# Reading a nanobody interface, one mutant at a time

The target is a DUF3263 domain-containing protein from Trueperella, and the sequence may cover just one domain. The binding site is a mostly helical surface, rich in charged side chains with a few hydrophobic ones among them. The binder is a 119-residue nanobody.

Target sequence: MTELERTILRIERGWWHLGATRDQAIRGELGMSPSKYYMLLSRMLDSERVWRADPVLVDRLRRLREGRLAERRSGEE

Starting nanobody: QVKLQESGGGLVQPGGSLRLSCASSVPLSSLVTTGWYRQAPGKQRELVAGILGPSAEGYADSVKGRFTISRDDAKNTVFLQMNSLTTEDTAVYYCNAQERVRGSLKFYWGQGTQVTVSS

This is the structural model for those sequences.
């Protein structure tokens, strides 16, 4: 697993220790836009390599991603 | 639609073993992930063990070294061997399958089987 991928998982495990909001933690730890971060995270959640490293976290994040997609389709936010 | 049927739950003493089975109505090769979750009273349902694709096993830290997930593709069945059980393992155990449908994952659940670890 790459250093970038490890940092992304660390943010998801406890971003509240890194910043007042998740977006602030993302910018502070990685210097990237939240939009790019969430795109990378979504692709990571389908990776076997990332799954093997932390299956419980990956599975929880997959469930959250699918819940957000369902809300968008229904027109809810 | 994927149908899942669990069996093998029950009452067992601490230190004991149980083997759970989950029969799938579809070939396991058609699923992205198969696995086991558990839900203890007052807690959220959590992943215990899973298989991504044909052979990539993953375990929650609390069960590593004690639980082993496996699958038999010819029987469309996923197994969870649970050894060295403690009272903290008491929960309803759910079989789960994840199917890729148009880029999204669709989650399927069995009805659950109770595992109770008590002296």
């Amino acid at each position: 697993m790459t250093e970038l991928e490890r940092t992304i998982l660390r943010i998801e495990r406890g971003w509240w220790h890194l910043g007042a909001t998740r977006d602030q933690a993302i910018r502070g730890e990685l210097g990237m836009s939240p939009s790019k971060y969430y795109m990378l995270l979504s692709r990571m959640l389908d990776s076997e390599r990332v799954w093997r490293a932390d299956p419980v976290l990956v599975d929880r994040l997959r469930r959250l991603r699918e819940g957000r997609l369902a809300e968008r389709r229904s027109g809810e936010e | 639609q994927v149908k899942l049927q669990e069996s093998g739950g029950g009452l067992v003493q601490p230190g004991g073993s149980l083997r759970l089975s989950c029969a799938s109505s579809v070939p396991l090769s058609s699923l992205v992930t198969t696995g086991w979750y558990r839900q203890a009273p007052g807690k959220q349902r959590e992943l215990v063990a899973g298989i991504l694709g044909p052979s990539a096993e993953g375990y929650a830290d609390s069960v590593k070294g004690r639980f082993t997930i496996s699958r038999d593709d010819a029987k469309n069945t996923v197994f969870l061997q649970m050894n060295s059980l403690t009272t903290e393992d008491t929960a309803v155990y759910y079989c789960n399958a994840q199917e890729r449908v148009r880029g999204s994952l669709k989650f399927y659940w069995g009805q659950g089987t109770q595992v109770t670890v008590s002296s």

All structures and effects on binding here come from computer prediction, and none has been measured. Numbering is sequential along each chain and follows no antibody scheme. Every substitution is in the binder's CDR loops, and target residues are labelled as such. Each mutant is built from, and compared with, the current lead, the best design so far.

## 1. Binder positions 52 and 105

True or false: Leu52→Phe with Leu105→Phe would boost predicted affinity.

Result: True, it rises sharply, and this mutant becomes the lead. In CDR2, Leu52 rests against target Glu48 and Trp51, while Phe52 also covers target Asp46 and Ser47. In CDR3, Phe105 keeps target Arg62 and trades Glu66 for Leu45 and Asp46. Binder Arg100 also settles against target Asp46, and the Gly103 backbone hydrogen-bonds to target Arg65. The broad rings plausibly fill the surface better, though their contributions cannot be separated.

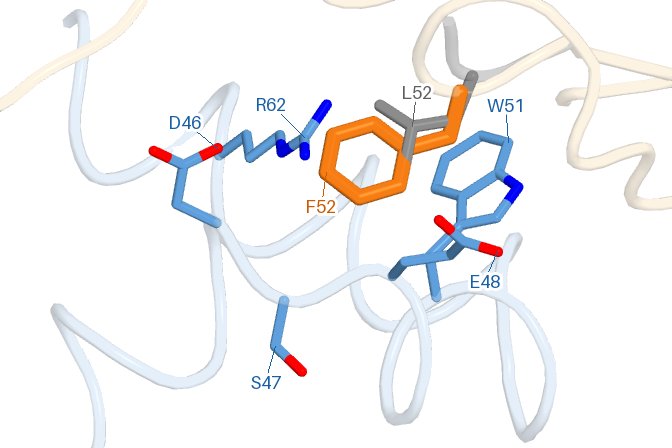
Leu52→Phe beside target Asp46, Ser47, Glu48, Trp51 and Arg62, with the old side chain gray, the new one orange and target residues blue. Dashes in these pictures mark polar contacts in a single prediction; only those that persist from model to model count as bonds in the text.

## 2. Binder positions 58 and 100

Is the mutant with Gly58→Ile and Arg100→Asn predicted to be a stronger binder?

Result: No, weaker, so the lead stays. Ile58 presses against target Trp51 and Pro55, which glycine only grazes, but framework Leu47 loses target Val56 and Asp59. Neutral Asn100 reduces a salt bridge with target Asp46 to a hydrogen bond. Either loss could outweigh the added packing.

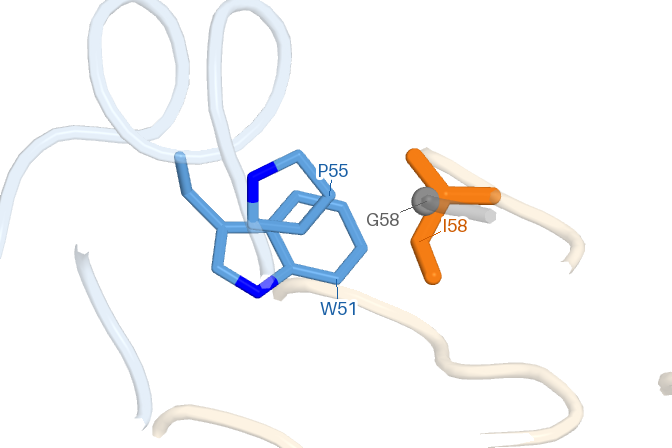
Gly58→Ile beside target Trp51 and Pro55.

## 3. Binder positions 102, 106 and 107

Do Arg102→Asn, Lys106→Leu and Phe107→Ser do anything to predicted binding?

Result: Yes, they weaken it, and are dropped. Phe107 lies across target Arg62, Arg63 and Glu66, whereas serine only hydrogen-bonds to Glu66. Binder Gln98 also loses its bond to target Asp59. Leu106 reaches target Arg73, and Val101 and, faintly, Asn102 meet target Leu69. These gains apparently cannot replace a ring lying along long charged side chains.

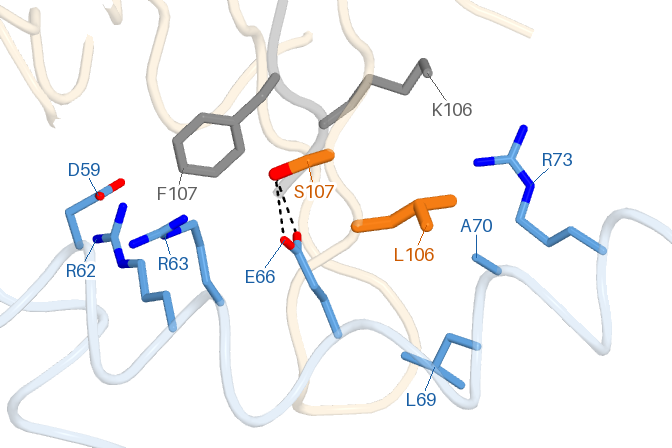
Phe107→Ser and Lys106→Leu near target Arg62, Arg63, Glu66, Leu69 and Arg73.

## 4. Binder positions 33 and 103

True or false: Thr33→His with Gly103→Ile would raise modelled affinity.

Result: False; it stays about level, and the lead is unchanged. In CDR1, His33 keeps threonine's contact with target Trp51 but not its hydrogen bond to Arg62. Ile103 preserves the bond to target Arg65, which needs only the backbone. Binder Gln98 loses its bonds to target Asp59 and Arg62, and the contacts do not explain why this costs so little.

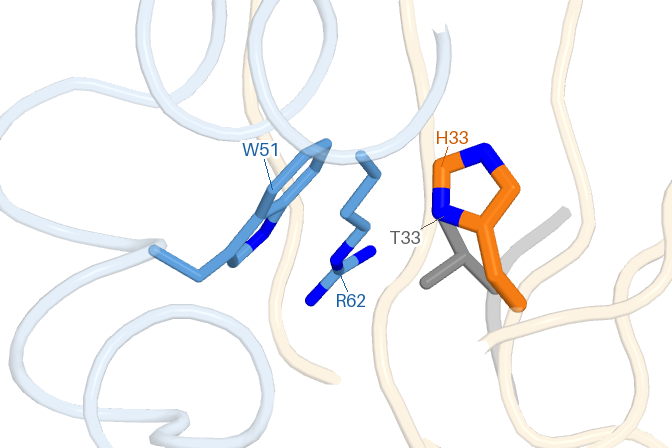
Thr33→His beside target Trp51 and Arg62.

## 5. Binder positions 56, 104 and 105

Is the Ala56→Thr, Ser104→Gly, Phe105→Gln mutant expected to bind more strongly?

Result: Yes, and it becomes the lead. Thr56 keeps alanine's contacts with target Glu48 and Arg52, hydrogen-bonds to Glu48 and adds packing against Trp51. Gln105 gives up the ring's packing with target Leu45 and Asp46, but stays against Arg62 and hydrogen-bonds to Asp46 and Arg65. Position 104 remains peripheral. Binder Thr33 slips off target Trp51 and Gly103 loses its backbone bond, yet the new polar groups seem, on balance, to suit their charged neighbours.

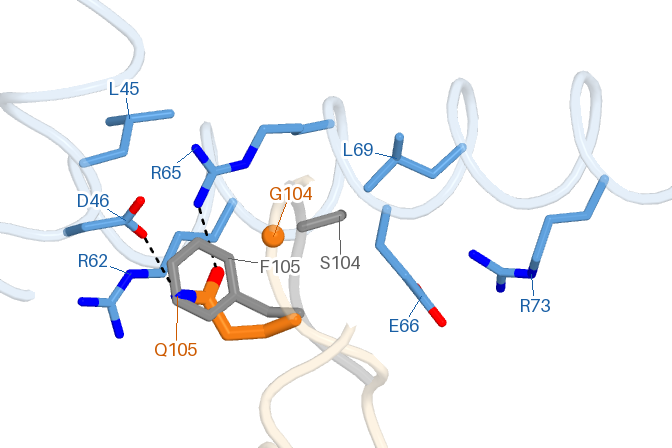
Phe105→Gln and Ser104→Gly near target Leu45, Asp46, Arg62, Arg65 and Glu66.

## 6. Binder positions 33 and 55

Does Thr33→His with Ser55→Asp affect computed binding at all?

Result: Yes, it weakens it, so the lead stands. His33 gains target Trp51, but both it and binder Gln98 are left without hydrogen bonds to target Arg62. Neither serine nor aspartate at 55 makes steady contact. Similar losses are tolerated in mutant 4, so they are at most a partial explanation.

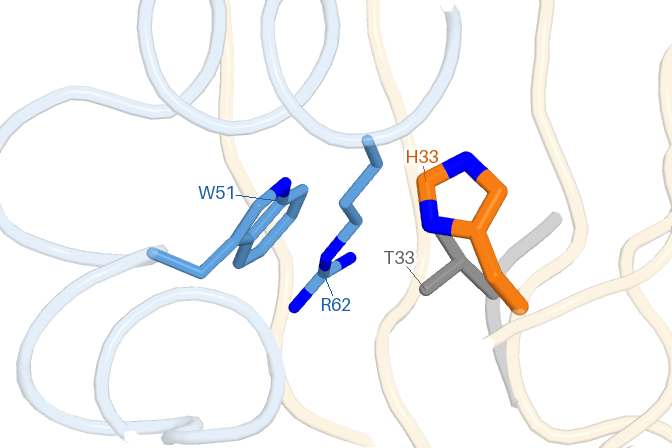
Thr33→His with target Trp51 and Arg62.

## 7. Binder positions 32, 52 and 59

True or false: Val32→Tyr, Phe52→Tyr and Tyr59→Leu would improve predicted affinity.

Result: False; it falls steeply, and the lead stays. The mutant cannot be placed reliably, so its contacts are unknown. In the lead, Val32 only brushes target Arg62, and Tyr59 target Pro55, while Phe52 nestles among target Asp46, Ser47, Glu48, Trp51 and Arg62. An added hydroxyl might crowd that patch, as might a bulky ring at 32.

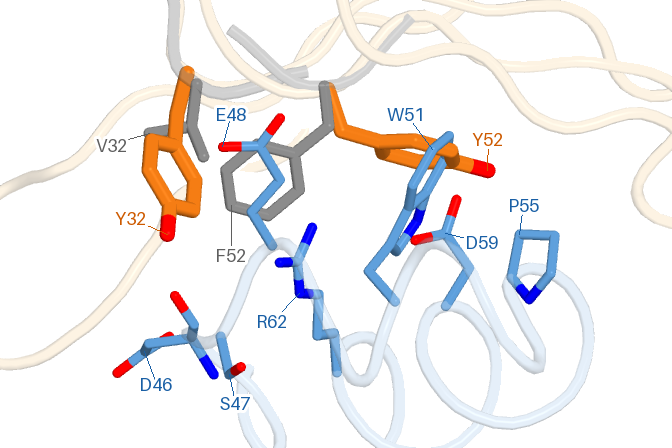
Phe52→Tyr and Val32→Tyr laid onto the earlier design's pose, near target Asp46, Glu48, Trp51 and Arg62.

## 8. Binder positions 32, 33 and 51

Is the Val32→Thr, Thr33→His, Ile51→Leu mutant a stronger binder in the prediction?

Result: Yes, stronger, and all three substitutions carry forward in the new lead. Unlike in mutants 4 and 6, His33 both leans on target Trp51 and keeps the hydrogen bond to Arg62. Binder Gln105 swaps its bond to target Asp46 for one to the Arg62 backbone. Positions 32 and 51 still only skim target Arg62 and Trp51, respectively. They may help orient the histidine, whose value appears to depend on its surroundings.

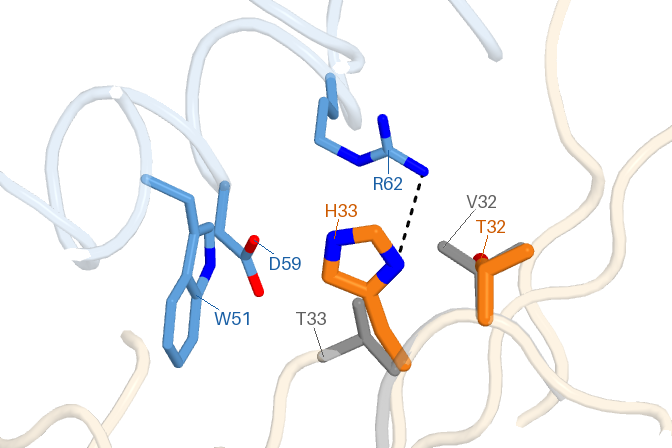
Thr33→His and Val32→Thr beside target Trp51, Asp59 and Arg62.

## 9. Binder positions 50, 56 and 59

Do Gly50→Asn, Thr56→Leu and Tyr59→Arg change predicted binding?

Result: Yes, they weaken it greatly, leaving no dependable binding geometry, and are discarded. Leucine lacks the hydroxyl that Thr56 offers target Glu48. Gly50 sits at the edge of target Trp51, where a side chain may not fit, and Arg59 adds charge near target Pro55. Any of these could contribute.

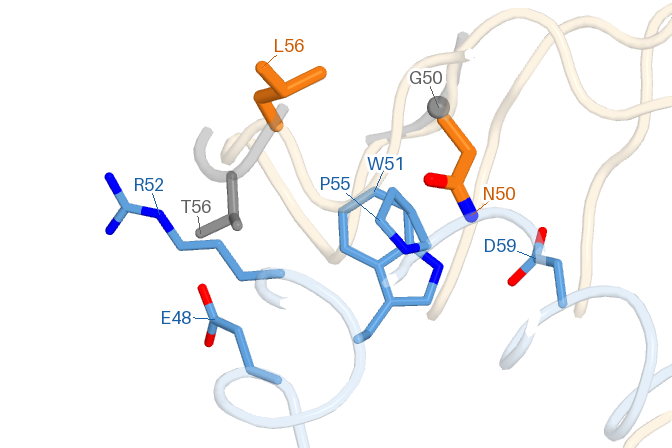
Thr56→Leu and Gly50→Asn laid onto the earlier design's pose, near target Glu48, Trp51, Arg52 and Pro55.

## 10. Binder positions 32, 52 and 103

True or false: Thr32→Ala, Phe52→Tyr and Gly103→Ala would lift computed affinity.

Result: False; it drops sharply, the placement is uncertain, and the lead stays. Thr32 and Gly103 only graze target Arg62 and Leu69, respectively, and even isoleucine at 103 is tolerated in mutant 4. Suspicion therefore falls on Tyr52, shared with mutant 7, whose hydroxyl may not suit the patch by target Trp51.

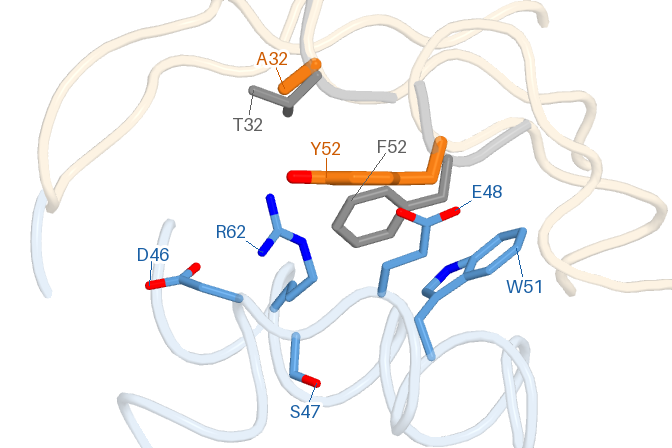
Phe52→Tyr and Thr32→Ala laid onto the earlier design's pose, near target Asp46, Glu48, Trp51 and Arg62.

## 11. Binder positions 104 and 106

Is the Gly104→Glu, Lys106→Arg mutant modelled as a stronger binder?

Result: No, weaker, and it is set aside. Both positions start with only glancing contact. Glu104 forms a salt bridge with target Arg73, but Arg106 brings a positive charge near that same arginine. Binder His33 shifts its packing from target Trp51 to Arg62, and Gln98 and Gln105 lose bonds to target Asp59 and the Arg62 backbone, respectively. The outlying salt bridge seems not to repay the repulsion and disturbance.

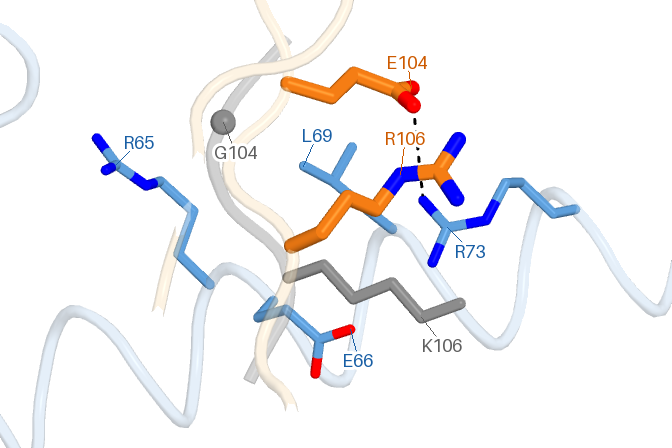
Gly104→Glu and Lys106→Arg near target Arg65, Glu66, Leu69 and Arg73.

## 12. Binder positions 52, 56 and 105

Do Phe52→Thr, Thr56→His and Gln105→Arg make any difference to expected binding?

Result: Yes, it becomes much weaker, with no trustworthy arrangement, and the lead holds. Threonine is probably too small to cover the Phe52 patch, and histidine may not fit Thr56's place by target Glu48. Arginine puts a positive charge where neutral Gln105 bonds to target Arg62 and Arg65. The effects cannot be untangled.

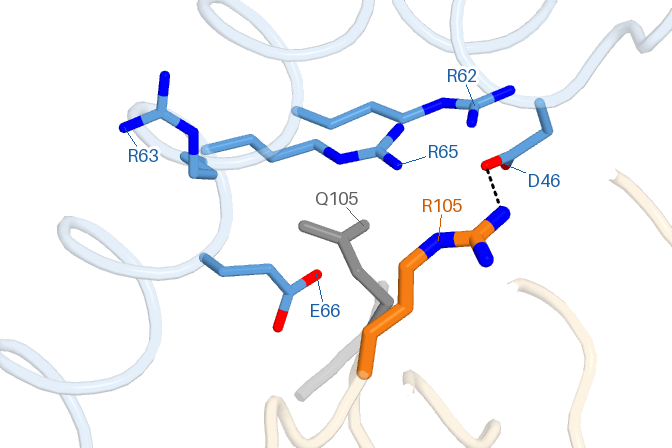
Gln105→Arg near target Asp46, Arg62, Arg63, Arg65 and Glu66.

## 13. Binder positions 50, 56 and 100

True or false: Gly50→Asn, Thr56→Asp and Arg100→Ala would boost modelled affinity.

Result: False; it plunges, no reliable placement emerges, and the lead stays. Asp56 would face target Glu48 with a like charge, and Asn50 may again crowd target Trp51. Ala100 removes an unfavourable approach to target Arg65 but also forfeits the salt bridge to Asp46.

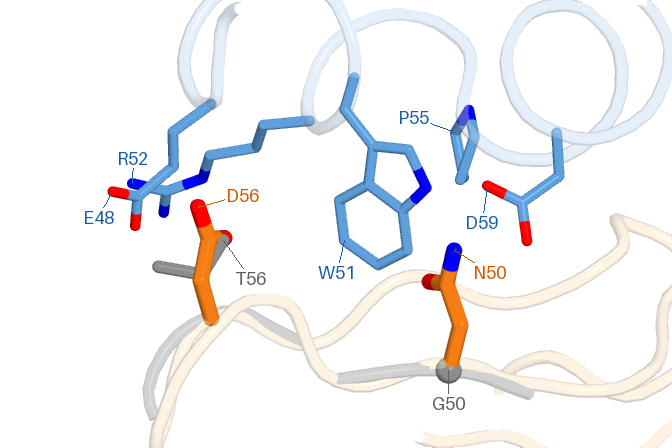
Thr56→Asp and Gly50→Asn laid onto the earlier design's pose, near target Glu48, Trp51, Arg52 and Pro55.

## 14. Binder positions 33, 51 and 52

Is the His33→Lys, Leu51→Val, Phe52→Met mutant predicted to bind more tightly?

Result: No, far more weakly, so it is dropped. Met52 touches the same target residues as phenylalanine, and Val51 remains marginal. Lys33 keeps target Trp51 and trades the Arg62 hydrogen bond for a salt bridge with Asp59, while binder Gln105 loses its bond to the target Arg62 backbone. These changes hardly explain so large a fall, though flexible chains may fit less snugly than flat rings.

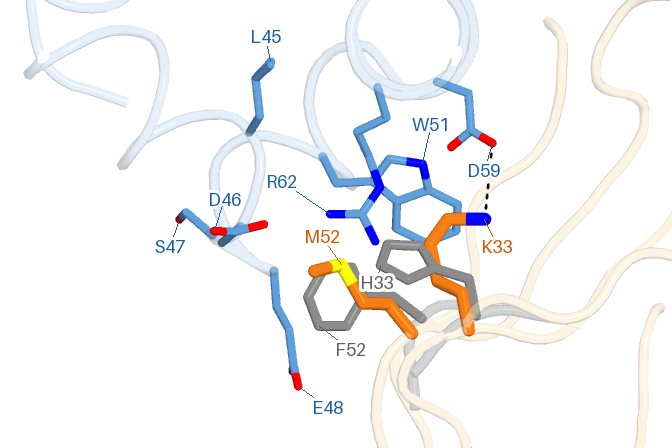
Phe52→Met and His33→Lys near target Asp46, Glu48, Trp51, Asp59 and Arg62.

## 15. Binder positions 56, 104 and 105

Do Thr56→Gly, Gly104→Ser and Gln105→Leu alter predicted binding?

Result: Yes, they weaken it severely, and the lead is kept. Gly56 loses target Glu48 and Arg52, making just a backbone bond to Trp51. Leu105 exchanges the bonds to target Arg62 and Arg65 for packing against Glu66, and Ser104 has no steady partner.

Binder Ser55 gains a backbone bond to target Arg52, but His33, Gln98 and Phe107 all lose contacts, and Arg100 nears positively charged target Arg62. Removing the polar anchors seems to loosen the wider interface.

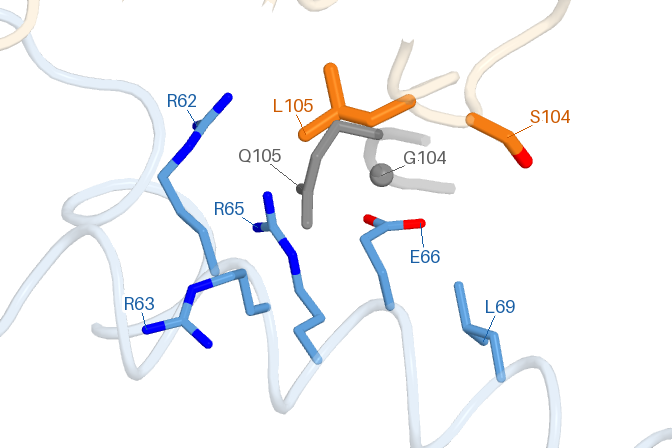
Gln105→Leu and Gly104→Ser near target Arg62, Arg63, Arg65, Glu66 and Leu69.

## 16. Binder positions 52, 100 and 104

True or false: Phe52→Tyr, Arg100→Tyr and Gly104→His would increase expected affinity.

Result: False; it falls a long way, the geometry is unresolved, and the lead stays. Tyr100 cannot form arginine's salt bridge with target Asp46, and His104 adds bulk near target Arg65 and Leu69. Tyr52 again accompanies a large drop, which is suggestive, although it is not tested alone.

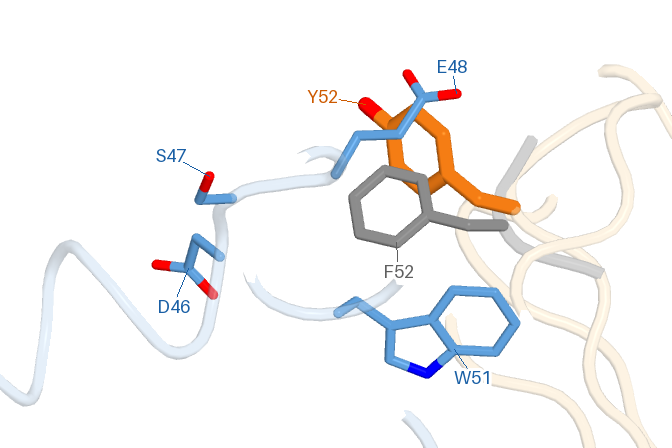
Phe52→Tyr laid onto the earlier design's pose, beside target Asp46, Ser47, Glu48 and Trp51.

## 17. Binder positions 33, 98 and 105

Is the His33→Thr, Gln98→Ser, Gln105→Leu mutant computed to be a stronger binder?

Result: No, much weaker, with no credible placement, and it is discarded. All three original residues hydrogen-bond to target Arg62. Threonine manages that in earlier leads, but serine is probably too short to link target Asp59 and Arg62 as Gln98 does, and leucine's side chain cannot hydrogen-bond.

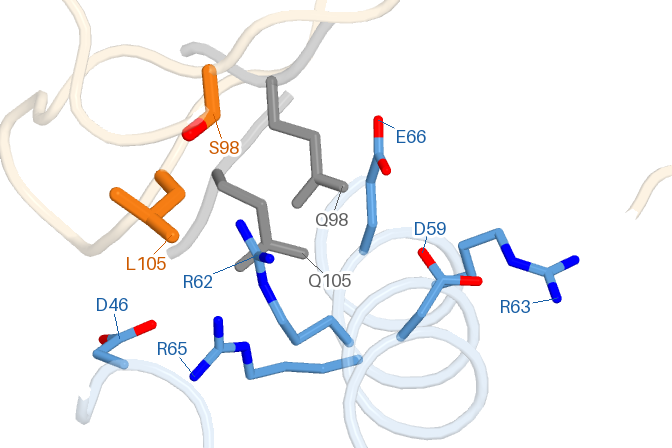
Gln105→Leu and Gln98→Ser near target Asp46, Asp59, Arg62 and Arg65.

## 18. Binder positions 51, 57 and 98

Do Leu51→Phe, Glu57→Leu and Gln98→Tyr do anything to modelled binding?

Result: Yes, they weaken it drastically, leaving the complex ill-defined, and the lead stands. Leu51 and Glu57 only brush target Trp51, so replacing them might act through the shape of CDR2. Tyr98 puts a bulky ring where a slender amide links target Asp59 and Arg62, and may not fit.

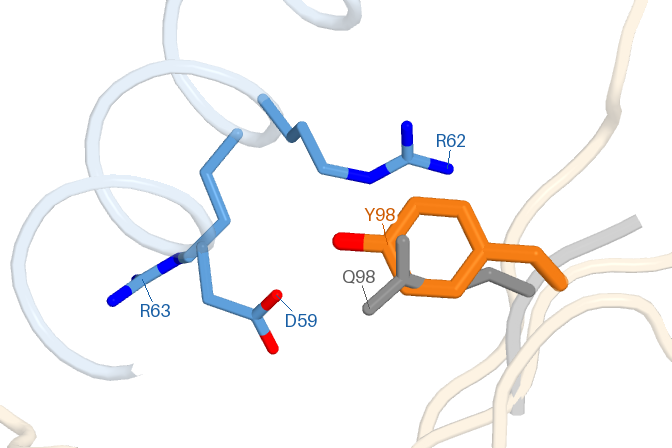
Gln98→Tyr laid onto the earlier design's pose, near target Asp59, Arg62 and Arg63.

## The best design

Mutant 8 is the best overall. It is predicted to bind far better than the start, with a moderately confident interface. It carries Val32→Thr, Thr33→His, Ile51→Leu, Leu52→Phe, Ala56→Thr, Ser104→Gly and Leu105→Gln.

Final nanobody: QVKLQESGGGLVQPGGSLRLSCASSVPLSSLTHTGWYRQAPGKQRELVAGLFGPSTEGYADSVKGRFTISRDDAKNTVFLQMNSLTTEDTAVYYCNAQERVRGGQKFYWGQGTQVTVSS

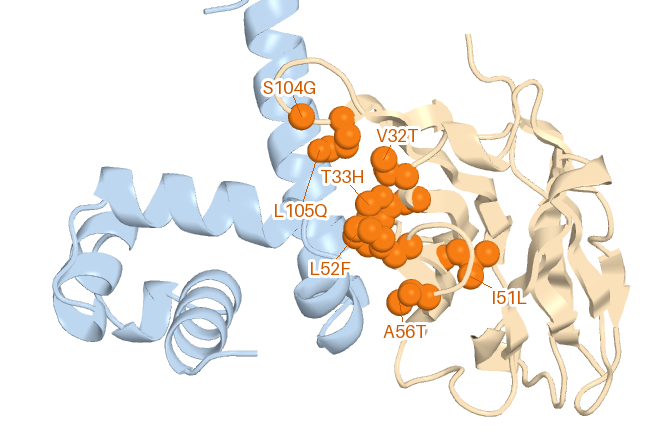
The whole final complex, with the target pale blue, the binder pale orange and side chains that differ from the start shown as orange spheres.

## What this target wants

Because substitutions come in groups, preferences at single positions are inferences. Around target Trp51, the predictions favor compact packing: phenylalanine at binder 52, a small hydroxyl-bearing threonine at 56 to bond with target Glu48, and glycine at 50. Histidine at 33 appears useful when it reaches both target Trp51 and Arg62.

Along the charged helix, they favor neutral amides at binder 98 and 105, which together bond to target Asp59, Arg62 and Arg65. They also favor a positive Arg100 opposite target Asp46, and an aromatic Phe107 across target Arg62, Arg63 and Glu66. The unaltered framework contributes too: binder Tyr37 bonds to target Asp59, Arg45 to target Arg63 and Glu46 to target Arg60, while Leu47 covers target Pro55, Val56 and Asp59.

The predictions argue against tyrosine, threonine or methionine at binder 52, replacing either glutamine, and setting like charges beside target Glu48 or Arg73. They also disfavor gaining a new salt bridge at the cost of the hydrogen bonds around target Arg62.